# A nanobody against a mixed surface on a family 2 glycosyltransferase

Covering a nonpolar surface releases ordered water, but covering a charge strips away water that must be replaced by a suitable partner. This site on a glycosyltransferase family 2 protein from Hyphomicrobiales poses both problems, with methionines, prolines and aromatic rings lying beside charged side chains. All structures and outcomes here come from prediction rather than measurement, so real binding may differ.

Target sequence: MADRAAMGTWMQKTGMQRKTASDRGERISVVIPAFNAEKYLAEAIGSVRRQSFPAAEIVVVDDGSTDRTAEIAKRFSGVTYVRQANAGVAAALNHGVRVARGDLIAFLSADDIWCDDKLALQRAALEGAASRLVFGHMLHFLSPELAPEEARGLVCPPDPMPAFSAGTMLTRLDTFRGIGELNETFAVGEFMDWYGRARDAGAEIVMLDAVVSRRRVHLGNQSTKALRQKSYAPVLKALIDRRRAAKTT

Starting nanobody: EVQLVESGGGVVQPGGSLRLSCAASGFTFSYYNMEWVRQAPGKGPEWVSSINAYGGTTLYADSVKGRFTISRDNSKNTLYLQMNSLRPEDTALYYCARGLPGGDEPSPGFGDYSSQGTLVTVSS

Predicted structure:
């Protein structure tokens, strides 16, 4: 701490600029998977552009949208737009990770909003550590265009809560790639499977108390309903099988 | 200190019902996904059900779907398991486990704490 502060002062006084491994290690790639996201994508991108610690790149992965998603994404200067045939959120996230050129990786759902200090807080908590995953708290909000009768039918928890999700995570890109891709065959729970593999590999988990993400509650968000109707059995089986294999070594 | 205390077990005939409770203390209950796990005599632990932190999403093992219902009351720091149409193979020691914090998705198999459990015996 003191050595770094003294070095910074010295560099300022002499007029020299030095690029360090720490400076190069701070470029953040943000991946936004999008499918028929015309309603909220601009606001999602805007929340990344408002970050107090700037993203080095924003990659929008269009998962085969048929609405104005492509048009909206391409209006933003500095956004890398890529398109794929519809293959689901895991495939879109994996595609974005393959395209990403930063040192750190973060993800944002096209219907959510980041808090202004998310990247700054999480980058600081990462401290350049290998194999560290930094998460934070999430706050739900009702999307403002909802009619009162529509809003009454939706679950919107009033309090912030810690969240283990792709959208609340910041980690090193090489850490993410080292753990491996999301399993694209899972209809639900792809991040839970990935997180389980990360924990099994010994990743250090940090959960910030700060709210870093705001989750939009709206009619188009079917994840809660779909989860009630889908089975996590394949994801759980994969977890159990890995743990049994580790025991037999 | 994290504490989970199960209750509601007992002896019941096949086809009967029981309701298990798990009282939680020592942590912010509403932050965590919660699970029920069971262990039959001579077998390893088997995941039964999970519920996310705010109760919006539930998951069930195939062996209990349609017969068991997980629920929680965050104002009382209590997790529940309603067990209907009980079978002899449901005989086990049942424990609740604290899962991962937060999120919309439950986290089955990630329980980081369990306690002594409550015994359920299904027999004639």
């Amino acid at each position: 701490m003191a050595d770094r502060a003294a070095m910074g002062t010295w560099m300022q006084k002499t007029g020299m600029q030095r690029k360090t491994a720490s400076d190069r290690g701070e470029r953040i790639s943000v991946v936004i998977p999008a499918f028929n996201a015309e309603k909220y994508l601009a606001e999602a991108i805007g929340s990344v552009r408002r970050q107090s610690f700037p993203a080095a790149e924003i990659v929008v992965v269009d998962d085969g949208s048929t609405d104005r998603t492509a048009e909206i994404a391409k209006r933003f200067s500095g956004v890398t737009y890529v398109r794929q045939a519809n293959a689901g959120v895991a495939a879109a996230l994996n595609h974005g990770v393959r395209v990403a050129r930063g040192d750190l990786i973060a993800f944002l759902s096209a219907d959510d909003i980041w808090c202004d200090d998310k990247l700054a807080l999480q980058r600081a908590a990462l401290e350049g550590a290998a194999s560290r995953l930094v998460f934070g708290h999430m706050l739900h909000f009702l999307s403002p265009e909802l009619a009162p009768e529509e809003a009454r039918g939706l679950v919107c928890p009033p309090d912030p809560m810690p969240a283990f999700s792709a959208g609340t995570m910041l980690t090193r890109l090489d850490t993410f790639r080292g753990i491996g891709e999301l399993n694209e065959t899972f209809a639900v729970g792809e991040f839970m499977d990935w997180y389980g593999r990360a924990r099994d590999a010994g990743a250090e988990i940090v959960m910030l108390d700060a709210v870093v993400s705001r989750r939009r509650v709206h009619l188009g968000n079917q994840s809660t309903k779909a989860l009630r109707q889908k089975s996590y059995a394949p994801v759980l089986k994969a977890l159990i099988d890995r743990r049994r294999a580790a025991k037999t070594t | 200190e994290v504490q989970l205390v199960e209750s509601g077990g007992g002896v019941v005939q096949p086809g009967g019902s029981l309701r298990l409770s798990c009282a939680a203390s020592g942590f912010t209950f509403s932050y965590y996904n919660m699970e029920w796990v069971r262990q039959a005599p001579g077998k390893g632990p088997e995941w039964v059900s999970s519920i996310n932190a705010y109760g919006g999403t539930t998951l069930y093992a195939d062996s209990v779907k349609g017969r068991f219902t997980i629920s929680r009351d965050n104002s009382k720091n209590t997790l529940y398991l309603q067990m209907n149409s009980l079978r002899p193979e449901d005989t086990a020691l049942y424990y609740c486990a604290r899962g991962l914090p937060g999120g919309d998705e439950p986290s089955p198999g990630f329980g980081d704490y369990s306690s002594q459990g409550t015994l359920v015996t299904v027999s004639s």

Numbering runs sequentially along each chain, without an antibody scheme. Each mutant is made from, and compared with, the best design so far, called the baseline.

## The long CDR3 loop and the proline-rich edge

The first mutant changes nanobody Leu100 to Tyr and Phe110 to Trp. The leucine rests on target Phe164 and Tyr195, while the phenylalanine nestles among target Met192, Tyr195, Gly196, Arg199 and Leu239. Predicted affinity falls, and the baseline stays. No reliable bound arrangement emerges; one or both larger rings may be hard to accommodate.

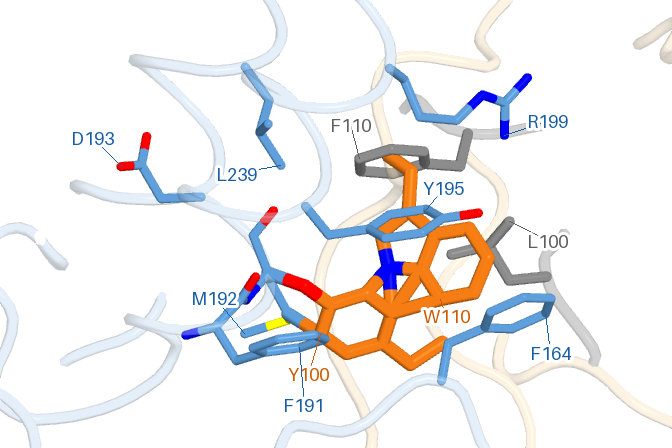
Nanobody Leu100 to Tyr and Phe110 to Trp near target Phe164, Met192 and Tyr195, with old side chains gray, new ones orange and target residues blue. In every panel, a dashed line is a polar contact in that particular model; a bond that most other predictions lack is treated as absent in the text.

Next, nanobody Tyr31 to Phe accompanies Gly103 to Val. The tyrosine lies against target Met161 and Pro162, and the glycine grazes target Met138 and Met161. This is a better predicted binder and becomes the baseline. Phe31 keeps the same partners, Val103 reaches target Pro157, and the nanobody shifts, its Glu105 gaining a hydrogen bond to target Tyr232. Added nonpolar contact or the new seating could be responsible, but neither mutation is isolated.

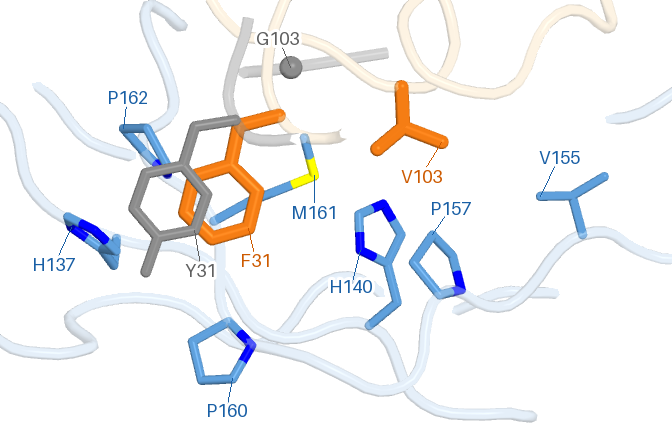
Nanobody Tyr31 to Phe and Gly103 to Val beside target Pro157, Met161 and Pro162.

Nanobody Leu100 to Ile alters the contact with target Phe164 and Tyr195, while Ser107 to Pro replaces a residue skimming target Met192. The predicted effect is strongly negative, and both are dropped. The complex is too uncertain to interpret, though branching near the backbone and a proline ring could each distort the loop.

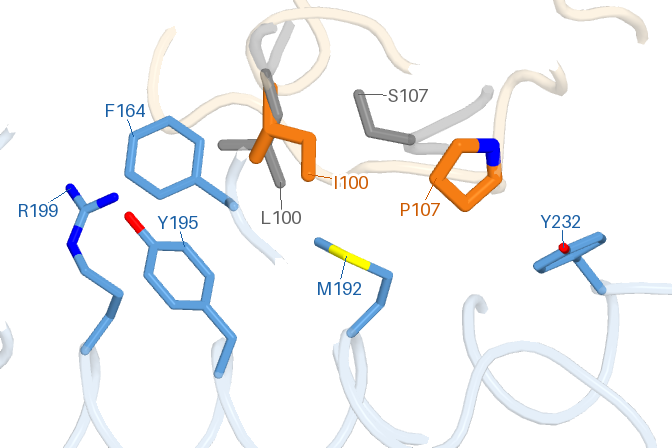
Nanobody Leu100 to Ile and Ser107 to Pro with target Phe164, Met192 and Tyr195.

Another mutant pairs nanobody Ser107 to Phe with Gly109 to Tyr. The serine brushes target Met192, and the glycine's backbone hydrogen-bonds to target Arg243. Predicted affinity falls sharply, leaving the baseline unchanged. The nanobody cannot be placed reliably, perhaps because this stretch has little room for aromatic rings.

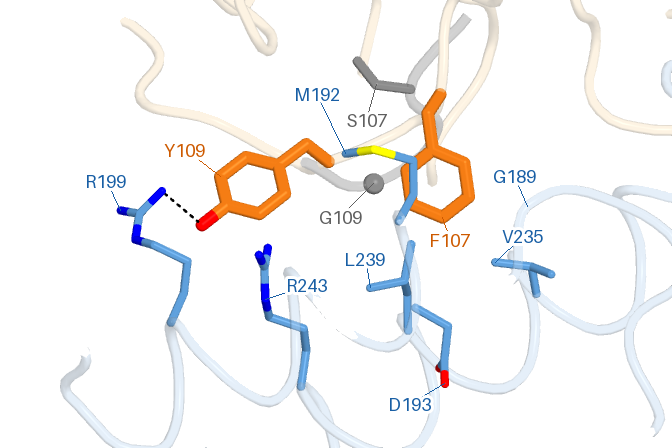
Nanobody Ser107 to Phe and Gly109 to Tyr near target Met192, Leu239 and Arg243.

On the nanobody's shorter loops, Phe31 to Asn and Tyr54 to Gly replace one ring lying on target Met161 and Pro162 and another on target Pro157. The modelled interface deteriorates, so both rings stay. Asn31 retains only target Met161, and Gly54 has no lasting partner. Aromatic faces suit proline rings, and losing that packing probably contributes.

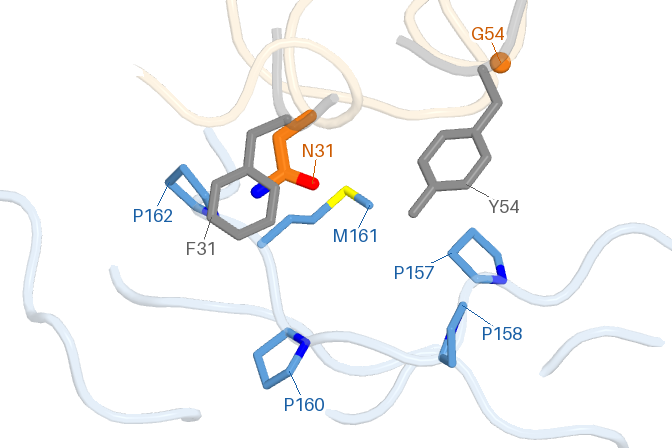
Nanobody Phe31 to Asn and Tyr54 to Gly along target Pro157, Met161 and Pro162.

## CDR3 against the helices and strands

Nanobody Pro101 to Arg comes with Gly109 to Thr. The proline sits against target Pro162 and Phe164, and the glycine makes its backbone bond to target Arg243. The result is a much poorer predicted binder and is discarded. Its placement is unresolved; a charge on a nonpolar patch or altered backbone preferences might be the cause.

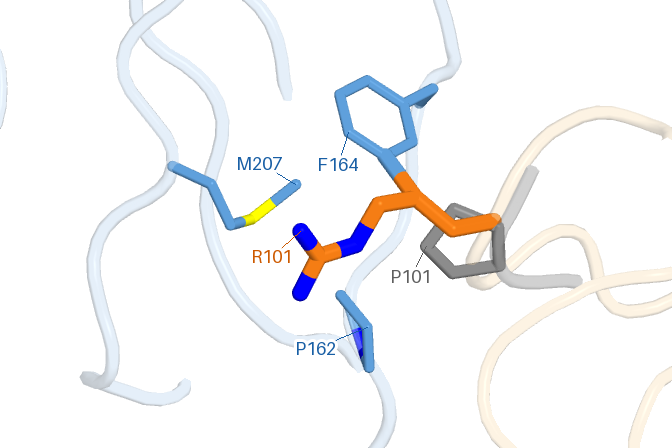
Nanobody Pro101 to Arg beside target Pro162, Phe164 and Met207.

Nanobody Gly56 to Pro changes a residue with no consistent partner, and Phe110 to Gly removes the ring lying over target Met192, Gly196 and their neighbours. Predicted affinity drops steeply, and the baseline holds. There is no trustworthy complex to inspect, but uncovering the helical patch is a plausible cost, and the proline may add its own.

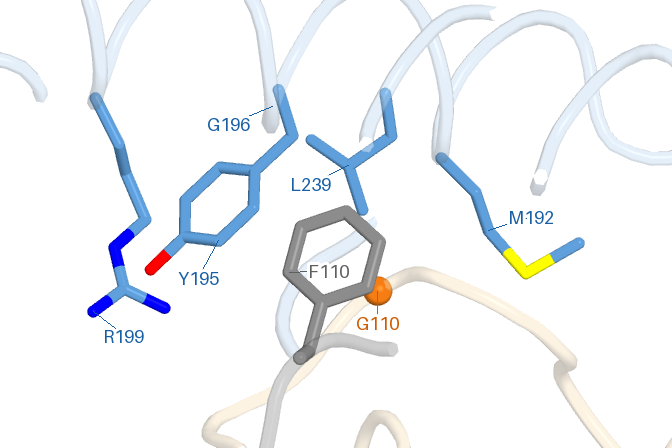
Nanobody Phe110 to Gly among target Met192, Tyr195, Gly196 and Leu239.

In the next mutant, nanobody Ser30 to Val joins Asp104 to Gln. The serine makes no stable contact, whereas the aspartate forms a salt bridge with target Arg215. The predicted effect is heavily negative, and neither is kept. No dependable arrangement results. Glutamine can hydrogen-bond but carries no charge, which makes the lost ion pair a reasonable suspect.

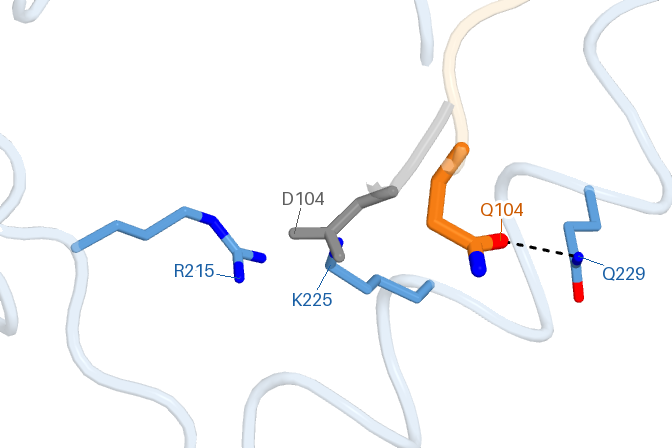
Nanobody Asp104 to Gln with target Arg215, Lys225 and Gln229.

Nanobody Gly102 to Leu is combined with Phe110 to Tyr. The glycine lightly touches target Met161, and the phenylalanine occupies the patch around target Gly196. This mutant is a far poorer predicted binder and is set aside. Its contacts cannot be trusted. Burying an unpaired hydroxyl could be costly, although the leucine's share is unknown.

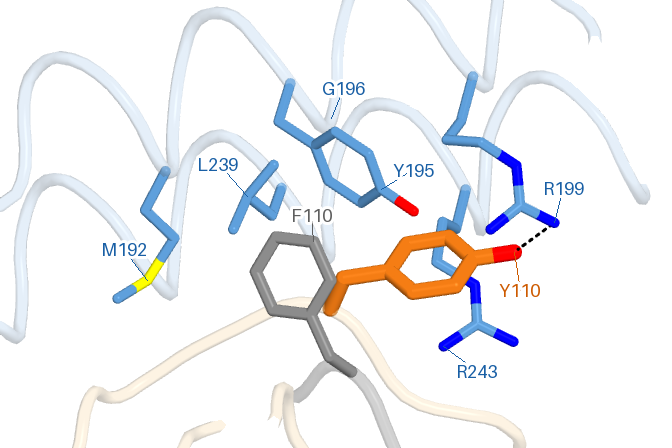
Nanobody Phe110 to Tyr near target Met192, Gly196, Arg199 and Leu239.

## The rim facing CDR1 and CDR2

At the periphery, nanobody Ser30 to Arg replaces a residue without a regular partner, and Thr57 to Ile one that grazes target Lys225. Predicted affinity rises, and both enter the baseline. Arg30 forms a salt bridge with target Asp159, while Ile57 just reaches target Arg228. The charge pair is the more obvious explanation, but the two mutations are not tested apart.

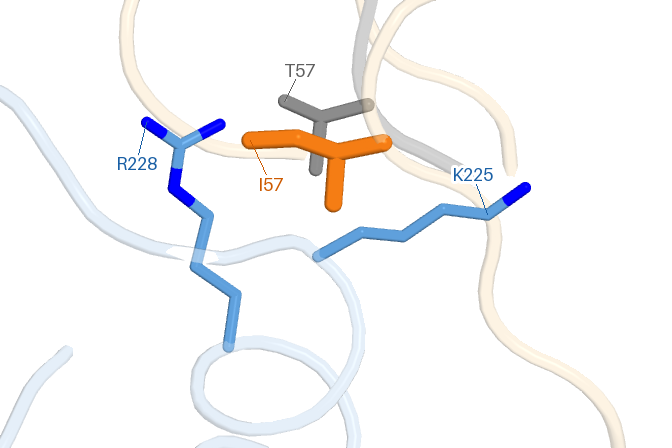
Nanobody Thr57 to Ile beside target Lys225 and Arg228.

Nanobody Gly56 to Asp is then paired with Val103 to Gly. The glycine has no steady partner, and the valine lies against target His140, Pro157 and Met161. The modelled interface improves, giving a new baseline. Asp56 brushes target Lys225, and Gly103 makes no persistent contact. Nanobody Tyr54 gains a hydrogen bond to target His140 and packing with target Met161, while nanobody Trp47 meets target Ile240. Removing the valine may make room for Tyr54, and the acid may suit the nearby lysine.

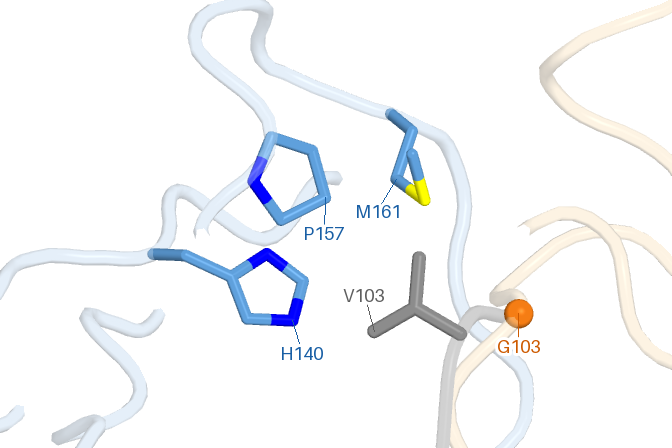
Nanobody Val103 to Gly with target His140, Pro157 and Met161.

Nanobody Tyr54 to Asp follows, together with Phe110 to Trp. The tyrosine bonds to target His140 and covers target Val155, Pro157 and Met161; the phenylalanine still fills its helical patch. Predicted affinity falls a long way, and the baseline stands. No convincing complex forms. Both mutants carrying Trp110 fare poorly, suggesting a size limit, though a carboxylate on the nonpolar edge could also hurt.

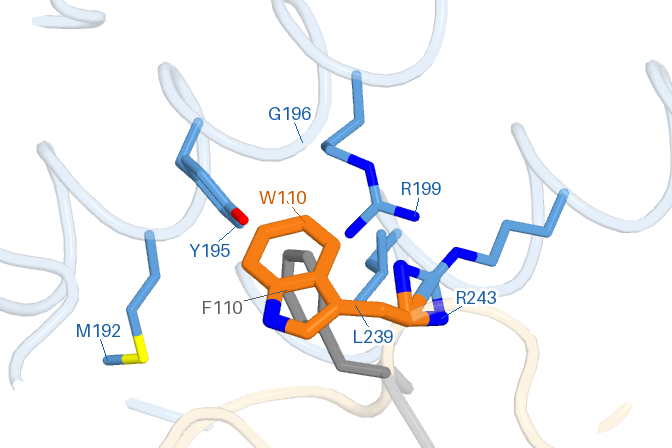
Nanobody Phe110 to Trp among target Met192, Tyr195, Leu239 and Arg243.

## The aromatic surfaces and their borders

A single mutation, nanobody Gly102 to Phe, changes a residue whose backbone now hydrogen-bonds to that of target Pro162. The predicted effect is positive, and it is carried forward. The ring settles against target Phe164, Met192 and Tyr195, and the nanobody shifts. Its Arg30 trades the salt bridge for packing on target Asp159 and a hydrogen bond to the backbone of target Pro160. Its Tyr54 gains target Pro158, while its Phe31 and Trp47 leave target Asp159 and Ile240, respectively. The gain belongs to this mutation, probably through burial of more nonpolar surface.

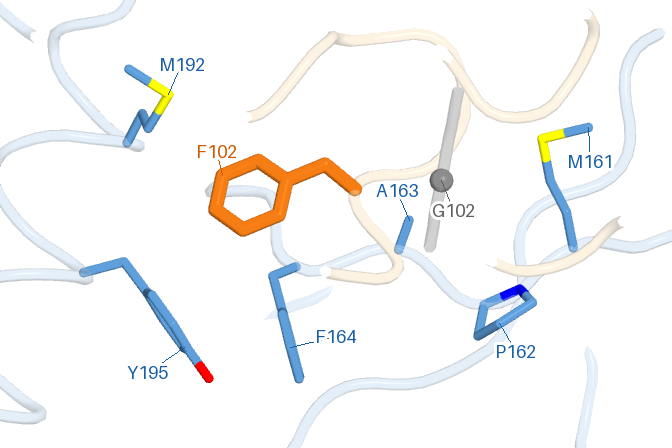
Nanobody Gly102 to Phe near target Pro162, Phe164, Met192 and Tyr195.

Nanobody Asp56 to Ile is coupled with Glu105 to Met. The aspartate now rests on target Val155, and the glutamate makes a salt bridge to target Arg228 and a hydrogen bond to target Tyr232. The modelled interface deteriorates badly, and neither is retained. Ile56 and Met105 pack against the same partners, but the glutamate's polar bonds are gone. Elsewhere, nanobody Arg30 regains its salt bridge at the expense of its backbone contact, and nanobody Tyr54 slides toward target Met161. Packing alone probably cannot replace the charge pairing, although Ile56 may contribute.

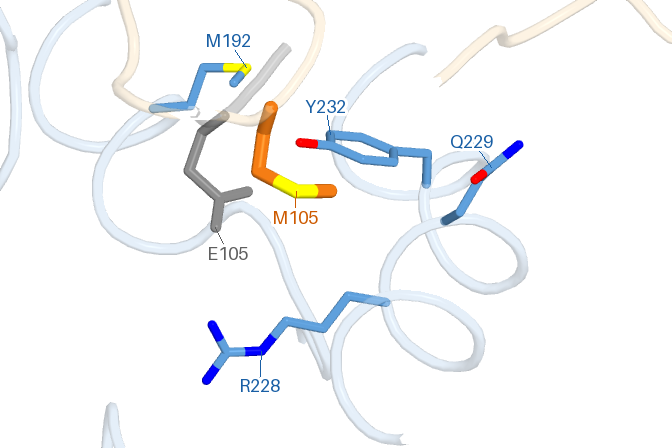
Nanobody Glu105 to Met beside target Arg228, Gln229 and Tyr232.

## The whole interface

The best design carries Ser30 to Arg, Tyr31 to Phe, Gly56 to Asp, Thr57 to Ile and Gly102 to Phe, with position 103 back at glycine. It is a far better predicted binder than the start, and its interface is modelled with confidence.

Final nanobody: EVQLVESGGGVVQPGGSLRLSCAASGFTFRFYNMEWVRQAPGKGPEWVSSINAYGDITLYADSVKGRFTISRDNSKNTLYLQMNSLRPEDTALYYCARGLPFGDEPSPGFGDYSSQGTLVTVSS

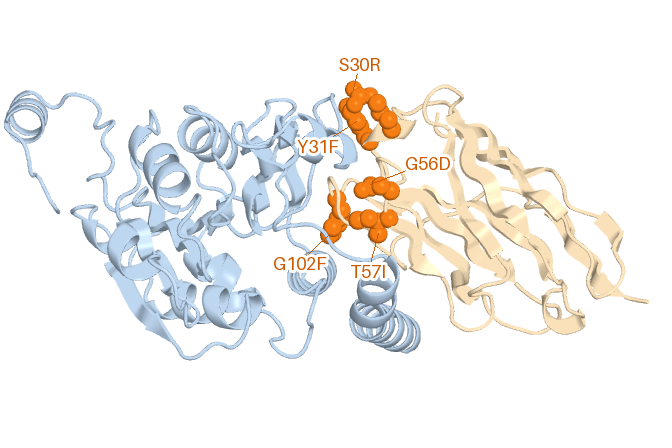
The final complex, with the target pale blue, the nanobody pale orange and side chains that differ from the start as orange spheres.

The predictions favor a nonpolar CDR3 core. Nanobody Leu100, Pro101 and Phe102 gather around target Phe164, while nanobody Phe110 covers target Met192, Gly196 and Leu239. Beside that core they favor acids at nanobody positions 104 and 105, paired with target Arg215 and Arg228, and glycine at nanobody position 109, whose backbone meets target Arg243. Aromatic rings at nanobody positions 31 and 54 suit the proline-rich edge, and nanobody Arg30 fits beside target Asp159.

They disfavor mutants that resize Phe110, replace Leu100, Pro101, Ser107 or Gly109, neutralize the CDR3 acids or strip away the edge rings. Only Phe102 is tested alone, so the other preferences remain inferences from paired mutations and modelled contacts.